# Reshaping a minibinder against a Bacillales NADH pyrophosphatase

The target is an NADH pyrophosphatase from Bacillales, possibly a single domain of the full protein. The site spans strands, helices and loops, mixing aromatic patches with polar and positively charged side chains.

Target sequence: MERVDVVYALILDETEEKILMVQNIKHDNWSMPGGAVEAGETLTEAVIREAREETGLTIEAGDILAVNEAFMERFNHHTIFFTFMARVVGGEILIQDTETIADTAWMSIDEADKWMPYHKTGIRSLLEKAVPYTFQGVEKY

Starting minibinder, 65 residues: MEGLSKEEQLIKLREEFEDIMFESGQYVVVSQMSDEEFLDILKKLGALPKDVRSVAEKFEEVLNQ

In silico complex, binder last:
Amino acid sequence: MERVDVVYALILDETEEKILMVQNIKHDNWSMPGGAVEAGETLTEAVIREAREETGLTIEAGDILAVNEAFMERFNHHTIFFTFMARVVGGEILIQDTETIADTAWMSIDEADKWMPYHKTGIRSLLEKAVPYTFQGVEKY
Amino acid sequence: MEGLSKEEQLIKLREEFEDIMFESGQYVVVSQMSDEEFLDILKKLGALPKDVRSVAEKFEEVLNQ
């Protein structure tokens, strides 16, 4: 199977009561901004890039909220998913990936949970159990 | 779904859900869930997006044959 790393951003608003969601253009479901890590990217570079492409915002990625793993045989993927806590540090809402993303919305945490029932513990429990992410750099002498 | 057994129809509907999620950039594996657990997820989610609602309605209909 091909290894695919996927990143998601849980982008909190200033009140920390809402998160930014994106709507898929082909389907009418909502999810957190995110996507596959590209070759040569760190996890945080990937999640910052995906947020810009899907929302227009510049984010800062913080702690890890969840790590999930799946073997997706029909797609030939062994996928590990990293959900980052994030905050907005710049930009304005402007969808750049118009072929994939139809809309954005700030949703309460409870409303966002309804769109993602496969997170069995819910989003609030993720926020309570964050762990550090560190990029240690490149070994170079 | 003509010519498929009940069980084959339920599998096709699980695959349809997984395809919708994959095309949305959301990777959800439901093949090992029980029919009851999967139906519960479908009902929670299917109240919102139209495509998933269609799968939920068909899955429940087939399950009750």

Every structure and binding outcome here is a computed prediction, with no assay behind it.

In the starting model, the binder's first helix runs from target Arg74 past Met72 and Phe75 to Asn24, His27 and Asn29. The following loop reaches target Tyr8, Ser31, Phe81 and Tyr118, and the second helix lies against target Trp115 and Pro117. Each step applies script-chosen substitutions to the template, meaning the best design so far.

## 1. E15K, I20A, E37P

Together, E15K, I20A and E37P likely make a much looser binder than the template. Originally, binder Glu15 and Ile20 in helix 1 rest on target Arg74 and His27, while binder Glu37 in helix 2 pairs with target Lys120. The variant cannot be placed reliably. Lysine beside an arginine, a shrunken hydrophobic side chain and proline in a helix are all plausible liabilities.

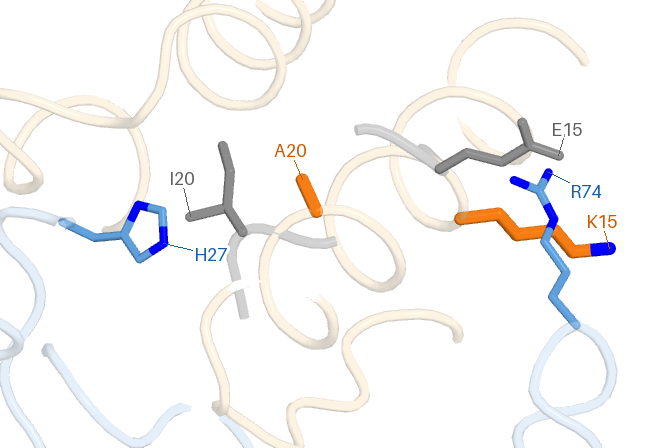
E15K and I20A near target Arg74 and His27, with old side chains in gray, new ones in orange and target residues in blue. The close-ups each come from a single predicted structure, whose polar contacts are dashed; some don't hold up in repeat predictions, and the text doesn't count them.

## 2. E15D, S24R, L48I

With E15D, S24R and L48I, the binder may well bind far less avidly. The template's Ser24, at the end of helix 1, sits against target Asn24 and hydrogen-bonds to Asn29. Binder Leu48 covers target Lys114 and Trp115, and binder Glu15 meets target Arg74. No dependable complex emerges, so crowding by arginine in the serine's place is only a guess.

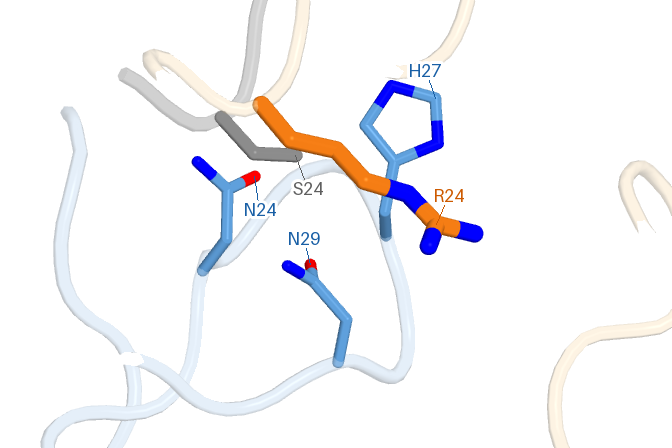
S24R beside target Asn24, His27 and Asn29.

## 3. I20T, F22H

The short version for I20T with F22H: likely worse binding. Binder Ile20 leans on target His27, and binder Phe22 nestles among target Met72, Phe75 and His77. Both replacements are more polar, which could weaken the hydrophobic face of helix 1, though the variant's position is too uncertain to check.

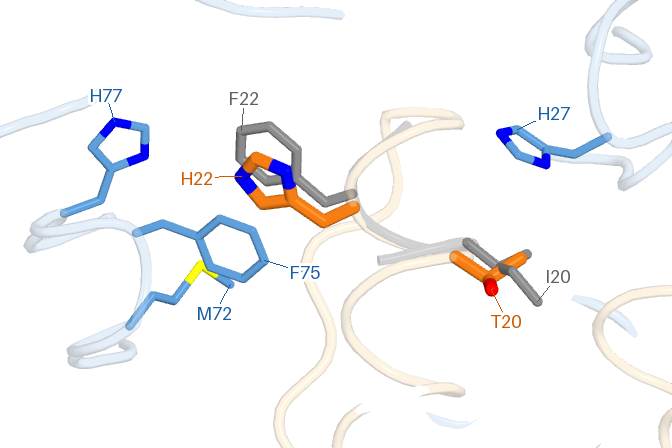
F22H and I20T with target His27, Met72, Phe75 and His77.

## 4. E15Q, Q26I, Y27G

In terms of predicted binding, E15Q with Q26I and Y27G is an improvement over the template. Binder Gln15 keeps the packing and backbone hydrogen bond with target Arg74. In the binder's loop, Ile26 stays against target Ser31 and replaces a hydrogen bond to target Tyr118 with nonpolar contact, which suits an aromatic ring.

Binder Gly27 gives up the tyrosine's packing against target Val6, Met72 and Phe81 and only grazes the surface. Glycine may let the loop relax, but the contacts do not clearly explain the gain. All three substitutions enter the template.

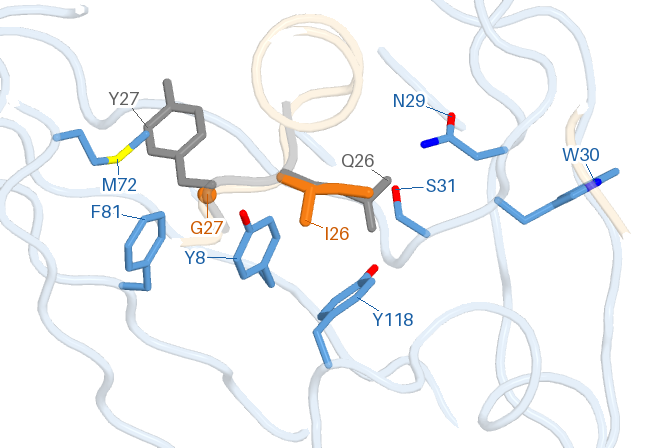
Q26I and Y27G near target Tyr8, Ser31, Met72, Phe81 and Tyr118.

## 5. F22W, G25L

For the F22W and G25L variant, the computed binding result is a large loss relative to the template. Binder Trp22 keeps the phenylalanine's partners and also reaches target Thr79 and Phe81. In the loop, binder Leu25 retains its backbone hydrogen bond to target Tyr8 and adds contact with Gly35 and Ala36. Binder Ile26, however, comes off target Ser31. The extra bulk may displace the loop, so touching more surface need not mean fitting better.

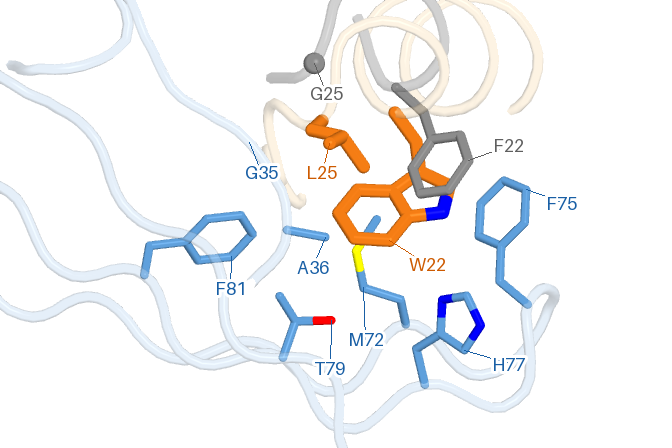
F22W and G25L among target Gly35, Ala36, Met72, Phe75, Thr79 and Phe81.

## 6. E18S, S24N

E18S with S24N probably impairs binding. In helix 1, binder Glu18 forms a salt bridge with target Arg74 that a short, neutral serine cannot replace. The binder's new Asn24 hydrogen-bonds to the backbone of target Lys26 instead of to target Asn29. Binder Met21 gains contact with target Tyr118, but binder Phe22 and Ile26 leave target Met72 and Ser31. Either substitution could be responsible.

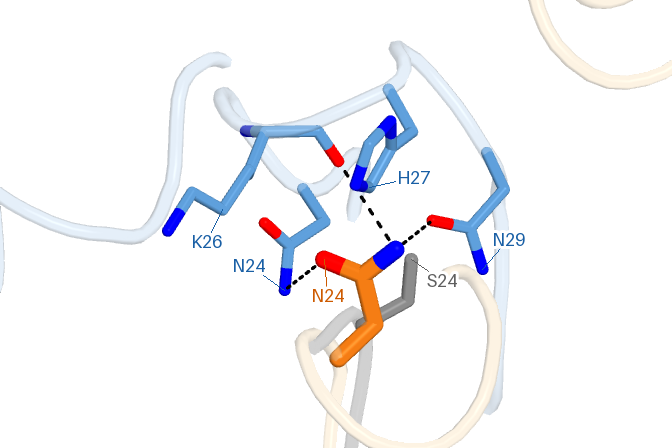
S24N with target Asn24, Lys26, His27 and Asn29.

## 7. I20L, M21Y, I26N

I20L, M21Y and I26N likely yield a looser binder than the template. In helix 1, binder Leu20 still meets target His27, and binder Tyr21 settles on target Tyr118, whereas the methionine only brushed target Asn29. Binder Asn26 trades isoleucine's packing for hydrogen bonds to target Tyr8 and Ser31, which may not repay the cost of shedding water. Helix 2 also rearranges its contacts, with binder Leu48 leaving target Trp115.

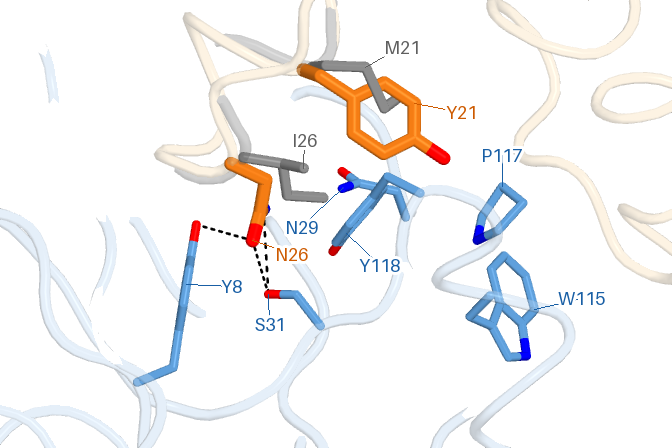
I26N and M21Y near target Tyr8, Asn29, Ser31 and Tyr118.

## 8. S24H, L45W, K50V

With S24H, L45W and K50V, the binder may well hold the target much less avidly. Large rings replace binder Ser24, the partner of target Asn29, and binder Leu45, which lies on target Trp115 and Pro117. Binder Lys50 in helix 3 only skims target Asp28 beforehand. Overfilling is a reasonable suspicion, but there is no trustworthy model of the new interface.

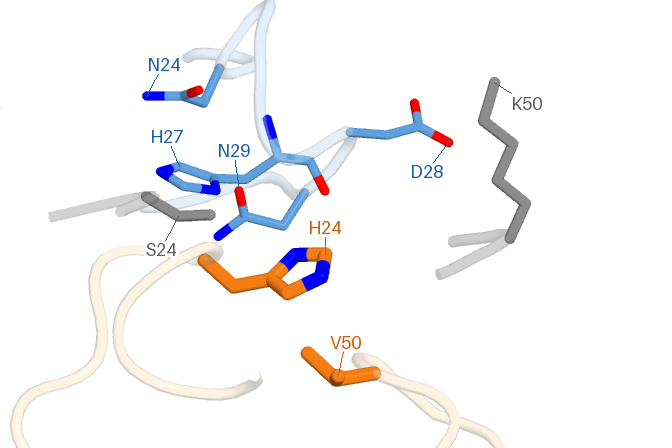
S24H and K50V beside target Asn24, His27, Asp28 and Asn29.

## 9. Q15E, G27M

In short, Q15E with G27M likely means worse binding. Binder Glu15 engages target Arg74 just as the glutamine does. Binder Met27 fills space against target Met72 and Phe81, while binder Phe22 loses its hold on that same Met72. The two binder side chains may compete, although an effect of the restored charge cannot be excluded.

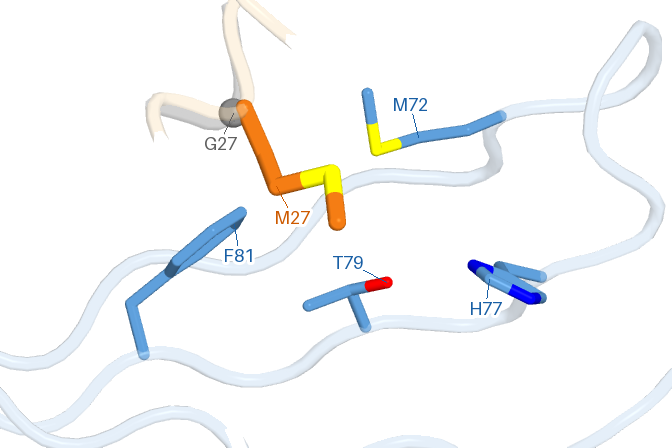
G27M facing target Met72, His77, Thr79 and Phe81.

## 10. F22L, E37F, K44R

For modelled binding, F22L with E37F and K44R is a move backward from the template. Binder Leu22 keeps target Met72 and Phe75 but misses His77. Binder Phe37 lies against target Lys120 without the former salt bridge, and binder Arg44 rests on target Pro117 as the lysine did. The lost charge pair or the lost ring at position 22 may outweigh a new contact between binder Met21 and target Tyr118.

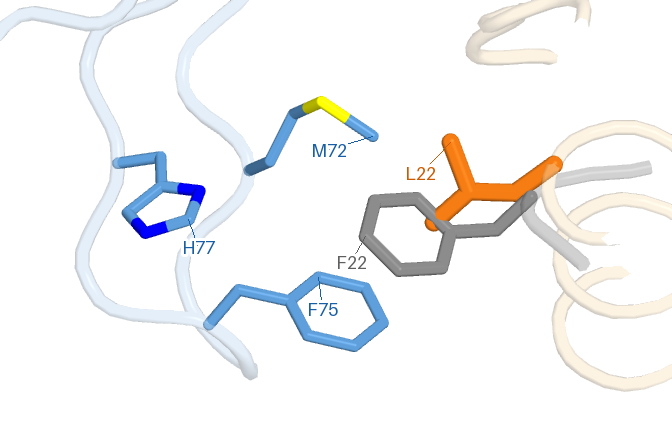
F22L against target Met72, Phe75 and His77.

## 11. D19E, S24V

When binding is computed for D19E with S24V, the result is a heavy loss against the template. D19E keeps the charge that pairs with target Arg74 but lengthens its reach. S24V removes the hydroxyl available to target Asn29 and puts a beta-branched residue in helix 1. Either could upset a close polar fit, but the bound arrangement is unresolved.

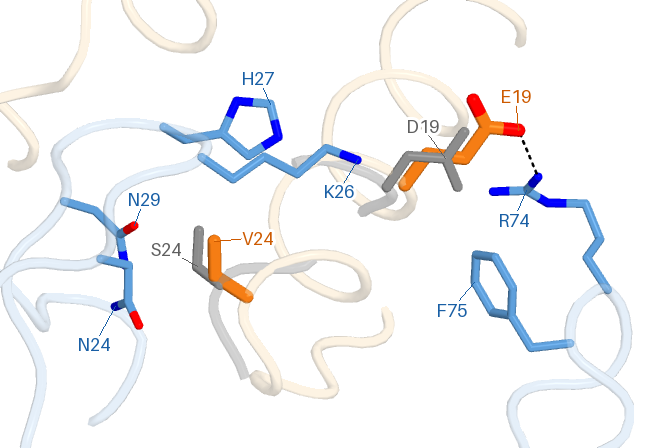
S24V and D19E with target Asn24, Asn29, Arg74 and Phe75.

## 12. D19Y, E23L, I26Y

D19Y, E23L and I26Y probably impair binding severely. The template's Asp19 pairs with target Arg74, while its Glu23 pairs with target Lys26 and hydrogen-bonds to target His27. Both acids disappear, and a bulky tyrosine replaces binder Ile26 beside target Ser31 and Tyr118. Lost charge complementarity is a plausible cause, though no convincing complex is predicted.

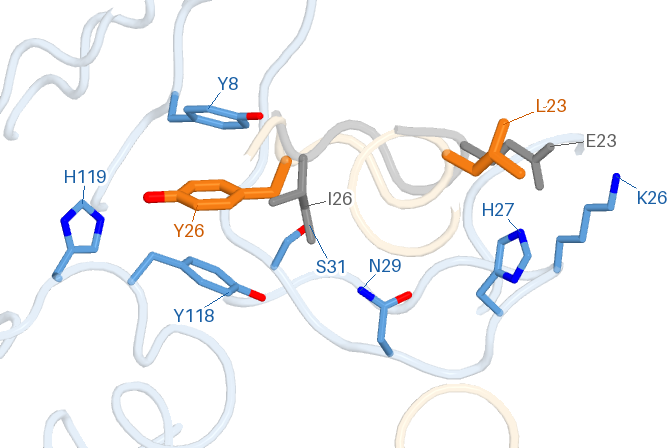
I26Y and E23L near target Lys26, His27, Ser31 and Tyr118.

## 13. E18Y, D19W, I20Q

E18Y, D19W and I20Q likely leave the binder far looser than the template. Aromatic rings replace binder Glu18 and Asp19, the acids that bridge to target Arg74, and a polar glutamine replaces the isoleucine on target His27. The variant finds no well-defined placement, consistent with the arginine preferring acidic partners.

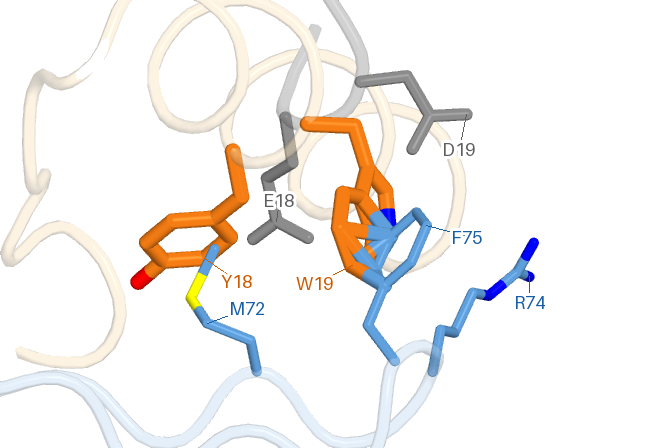
D19W and E18Y around target Met72, Arg74 and Phe75.

## 14. P49N, K58R

With P49N and K58R, the binder may well bind far more avidly. Binder Pro49, in the loop between helices 2 and 3, simply rests against target Asp28, Asn29 and Trp115. Asparagine there hydrogen-bonds to the backbone of target His27 and to target Asn29, suiting this polar stretch in a way proline's ring cannot.

Binder Ser24 also gains a backbone hydrogen bond to target Asn24 and packing against Asn29, and binder Met21 reaches target Tyr118. In exchange, binder Phe22 leaves target His77, and binder Glu23 loses its salt bridge to target Lys26. Binder position 58 in helix 3 makes no lasting contact with either side chain, so P49N is the likelier cause, though it is not tested alone. Both substitutions join the template.

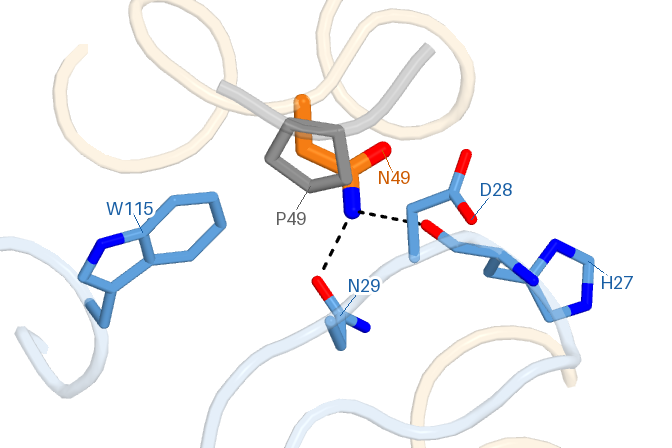
P49N beside target His27, Asp28, Asn29 and Trp115.

## 15. Q15E, N49P

The short version for Q15E with N49P: likely much worse binding. Proline removes the hydrogen bonds to target His27 and Asn29, and the recent gains at binder Met21 and Ser24 vanish. The older contacts with target His77 and Lys26 return, and binder Glu15 adds a backbone hydrogen bond to target Arg74. Binder Arg58 is still present, which supports the case for Asn49, although Q15E may share the blame.

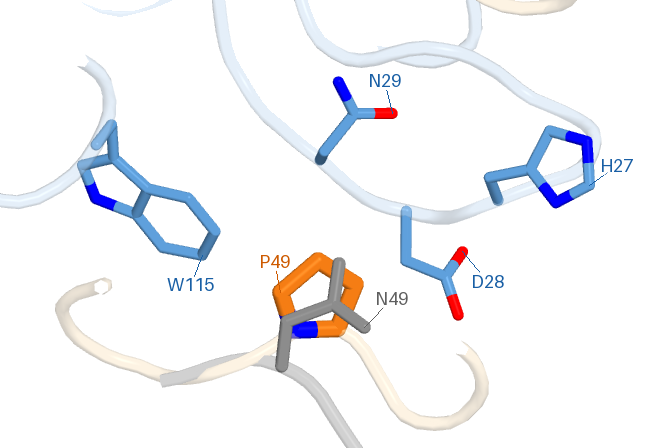
N49P with target His27, Asp28, Asn29 and Trp115.

## 16. I26Q, G27F

In terms of expected binding, I26Q with G27F is neither a gain nor a loss. Binder Gln26 hydrogen-bonds to target Ser31 and Tyr118, and binder Phe27 covers target Val6, Met72 and Phe81. The backbone hydrogen bond that the template's Gly27 now makes to target Tyr8 is lost, as is binder Phe22's contact with target Met72. These changes may cancel, and the template stays.

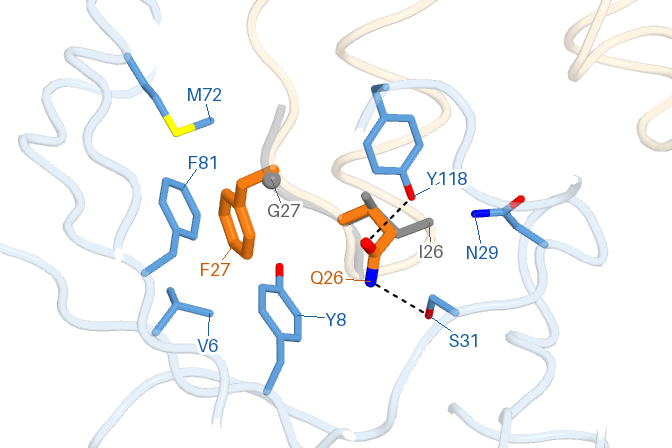
I26Q and G27F among target Val6, Tyr8, Ser31, Met72, Phe81 and Tyr118.

## 17. Q15E, S24H, M33Y

For Q15E, S24H and M33Y, the binding prediction is a large loss relative to the template. Binder His24 keeps hydrogen bonds to target Asn24 and Asn29 and adds one to His27. In the loop, binder Tyr33 bonds to the backbone of target Tyr118 and lies on Lys120, which the methionine scarcely reached. Binder Glu15 stays on target Arg74, but binder Gly27 loses its bond to target Tyr8. These contacts do not explain so large a drop.

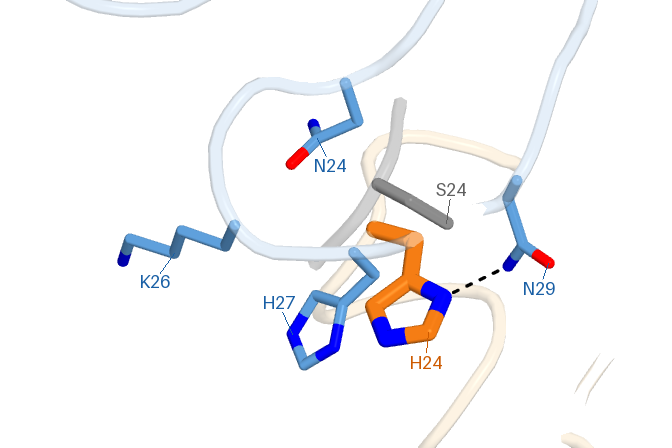
S24H among target Asn24, Lys26, His27 and Asn29.

## 18. I26Q, G27Y

I26Q with G27Y probably makes no difference to binding. Binder Gln26 again hydrogen-bonds to target Ser31 and Tyr118. Binder Tyr27 covers target Val6, Met72 and Phe81 while preserving the backbone bond to Tyr8, and binder Ser24 loses its packing against target Asn29. This restores the starting loop sequence, so the isoleucine and glycine pair offers no clear predicted advantage in this background. The template is unchanged.

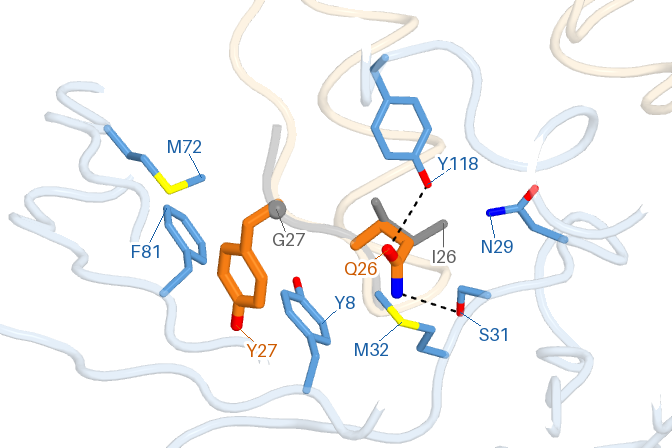
I26Q and G27Y near target Tyr8, Ser31, Met72, Phe81 and Tyr118.

## The best design and what this target wants

The best design comes from step 14 and carries E15Q, Q26I, Y27G, P49N and K58R. It is predicted to bind far better than the start, with a confidently modelled interface.

Final sequence: MEGLSKEEQLIKLRQEFEDIMFESGIGVVVSQMSDEEFLDILKKLGALNKDVRSVAERFEEVLNQ

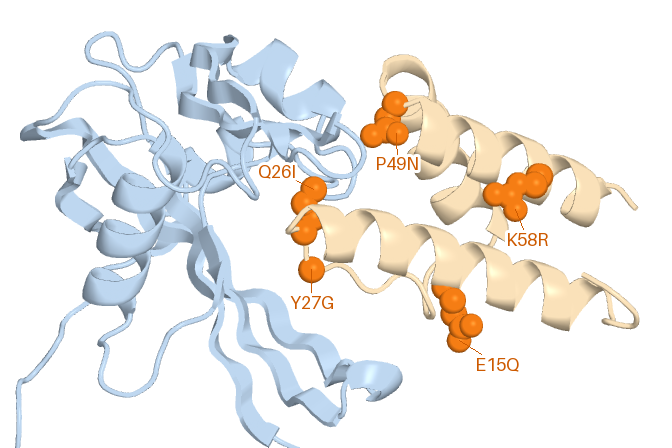
The final complex, with the target in pale blue, the binder in pale orange and side chains that differ from the start as orange spheres.

The predictions favor compact hydrogen-bonding residues facing target Asn24, His27 and Asn29, especially binder Asn49 and Ser24, supported by Glu23 and Asp51. They also favor keeping acids at binder positions 18 and 19 for target Arg74, with glutamine at 15, and an acid at 37 for target Lys120.

Hydrophobic packing carries much of the rest. Binder Phe22 sits on target Met72 and Phe75, and binder Ile20 on target His27. Binder Met21 and Val28 meet target Tyr118, while binder Leu45 and Leu48 cover target Trp115. Binder positions 26 and 27 allow a choice between isoleucine with glycine and glutamine with phenylalanine or tyrosine.

The predictions argue against returning proline to binder position 49, stripping the acids, enlarging positions 22 and 25 together, or replacing Ser24, since every variant that does so fares worse. Because substitutions come in groups, each single-position preference remains an inference.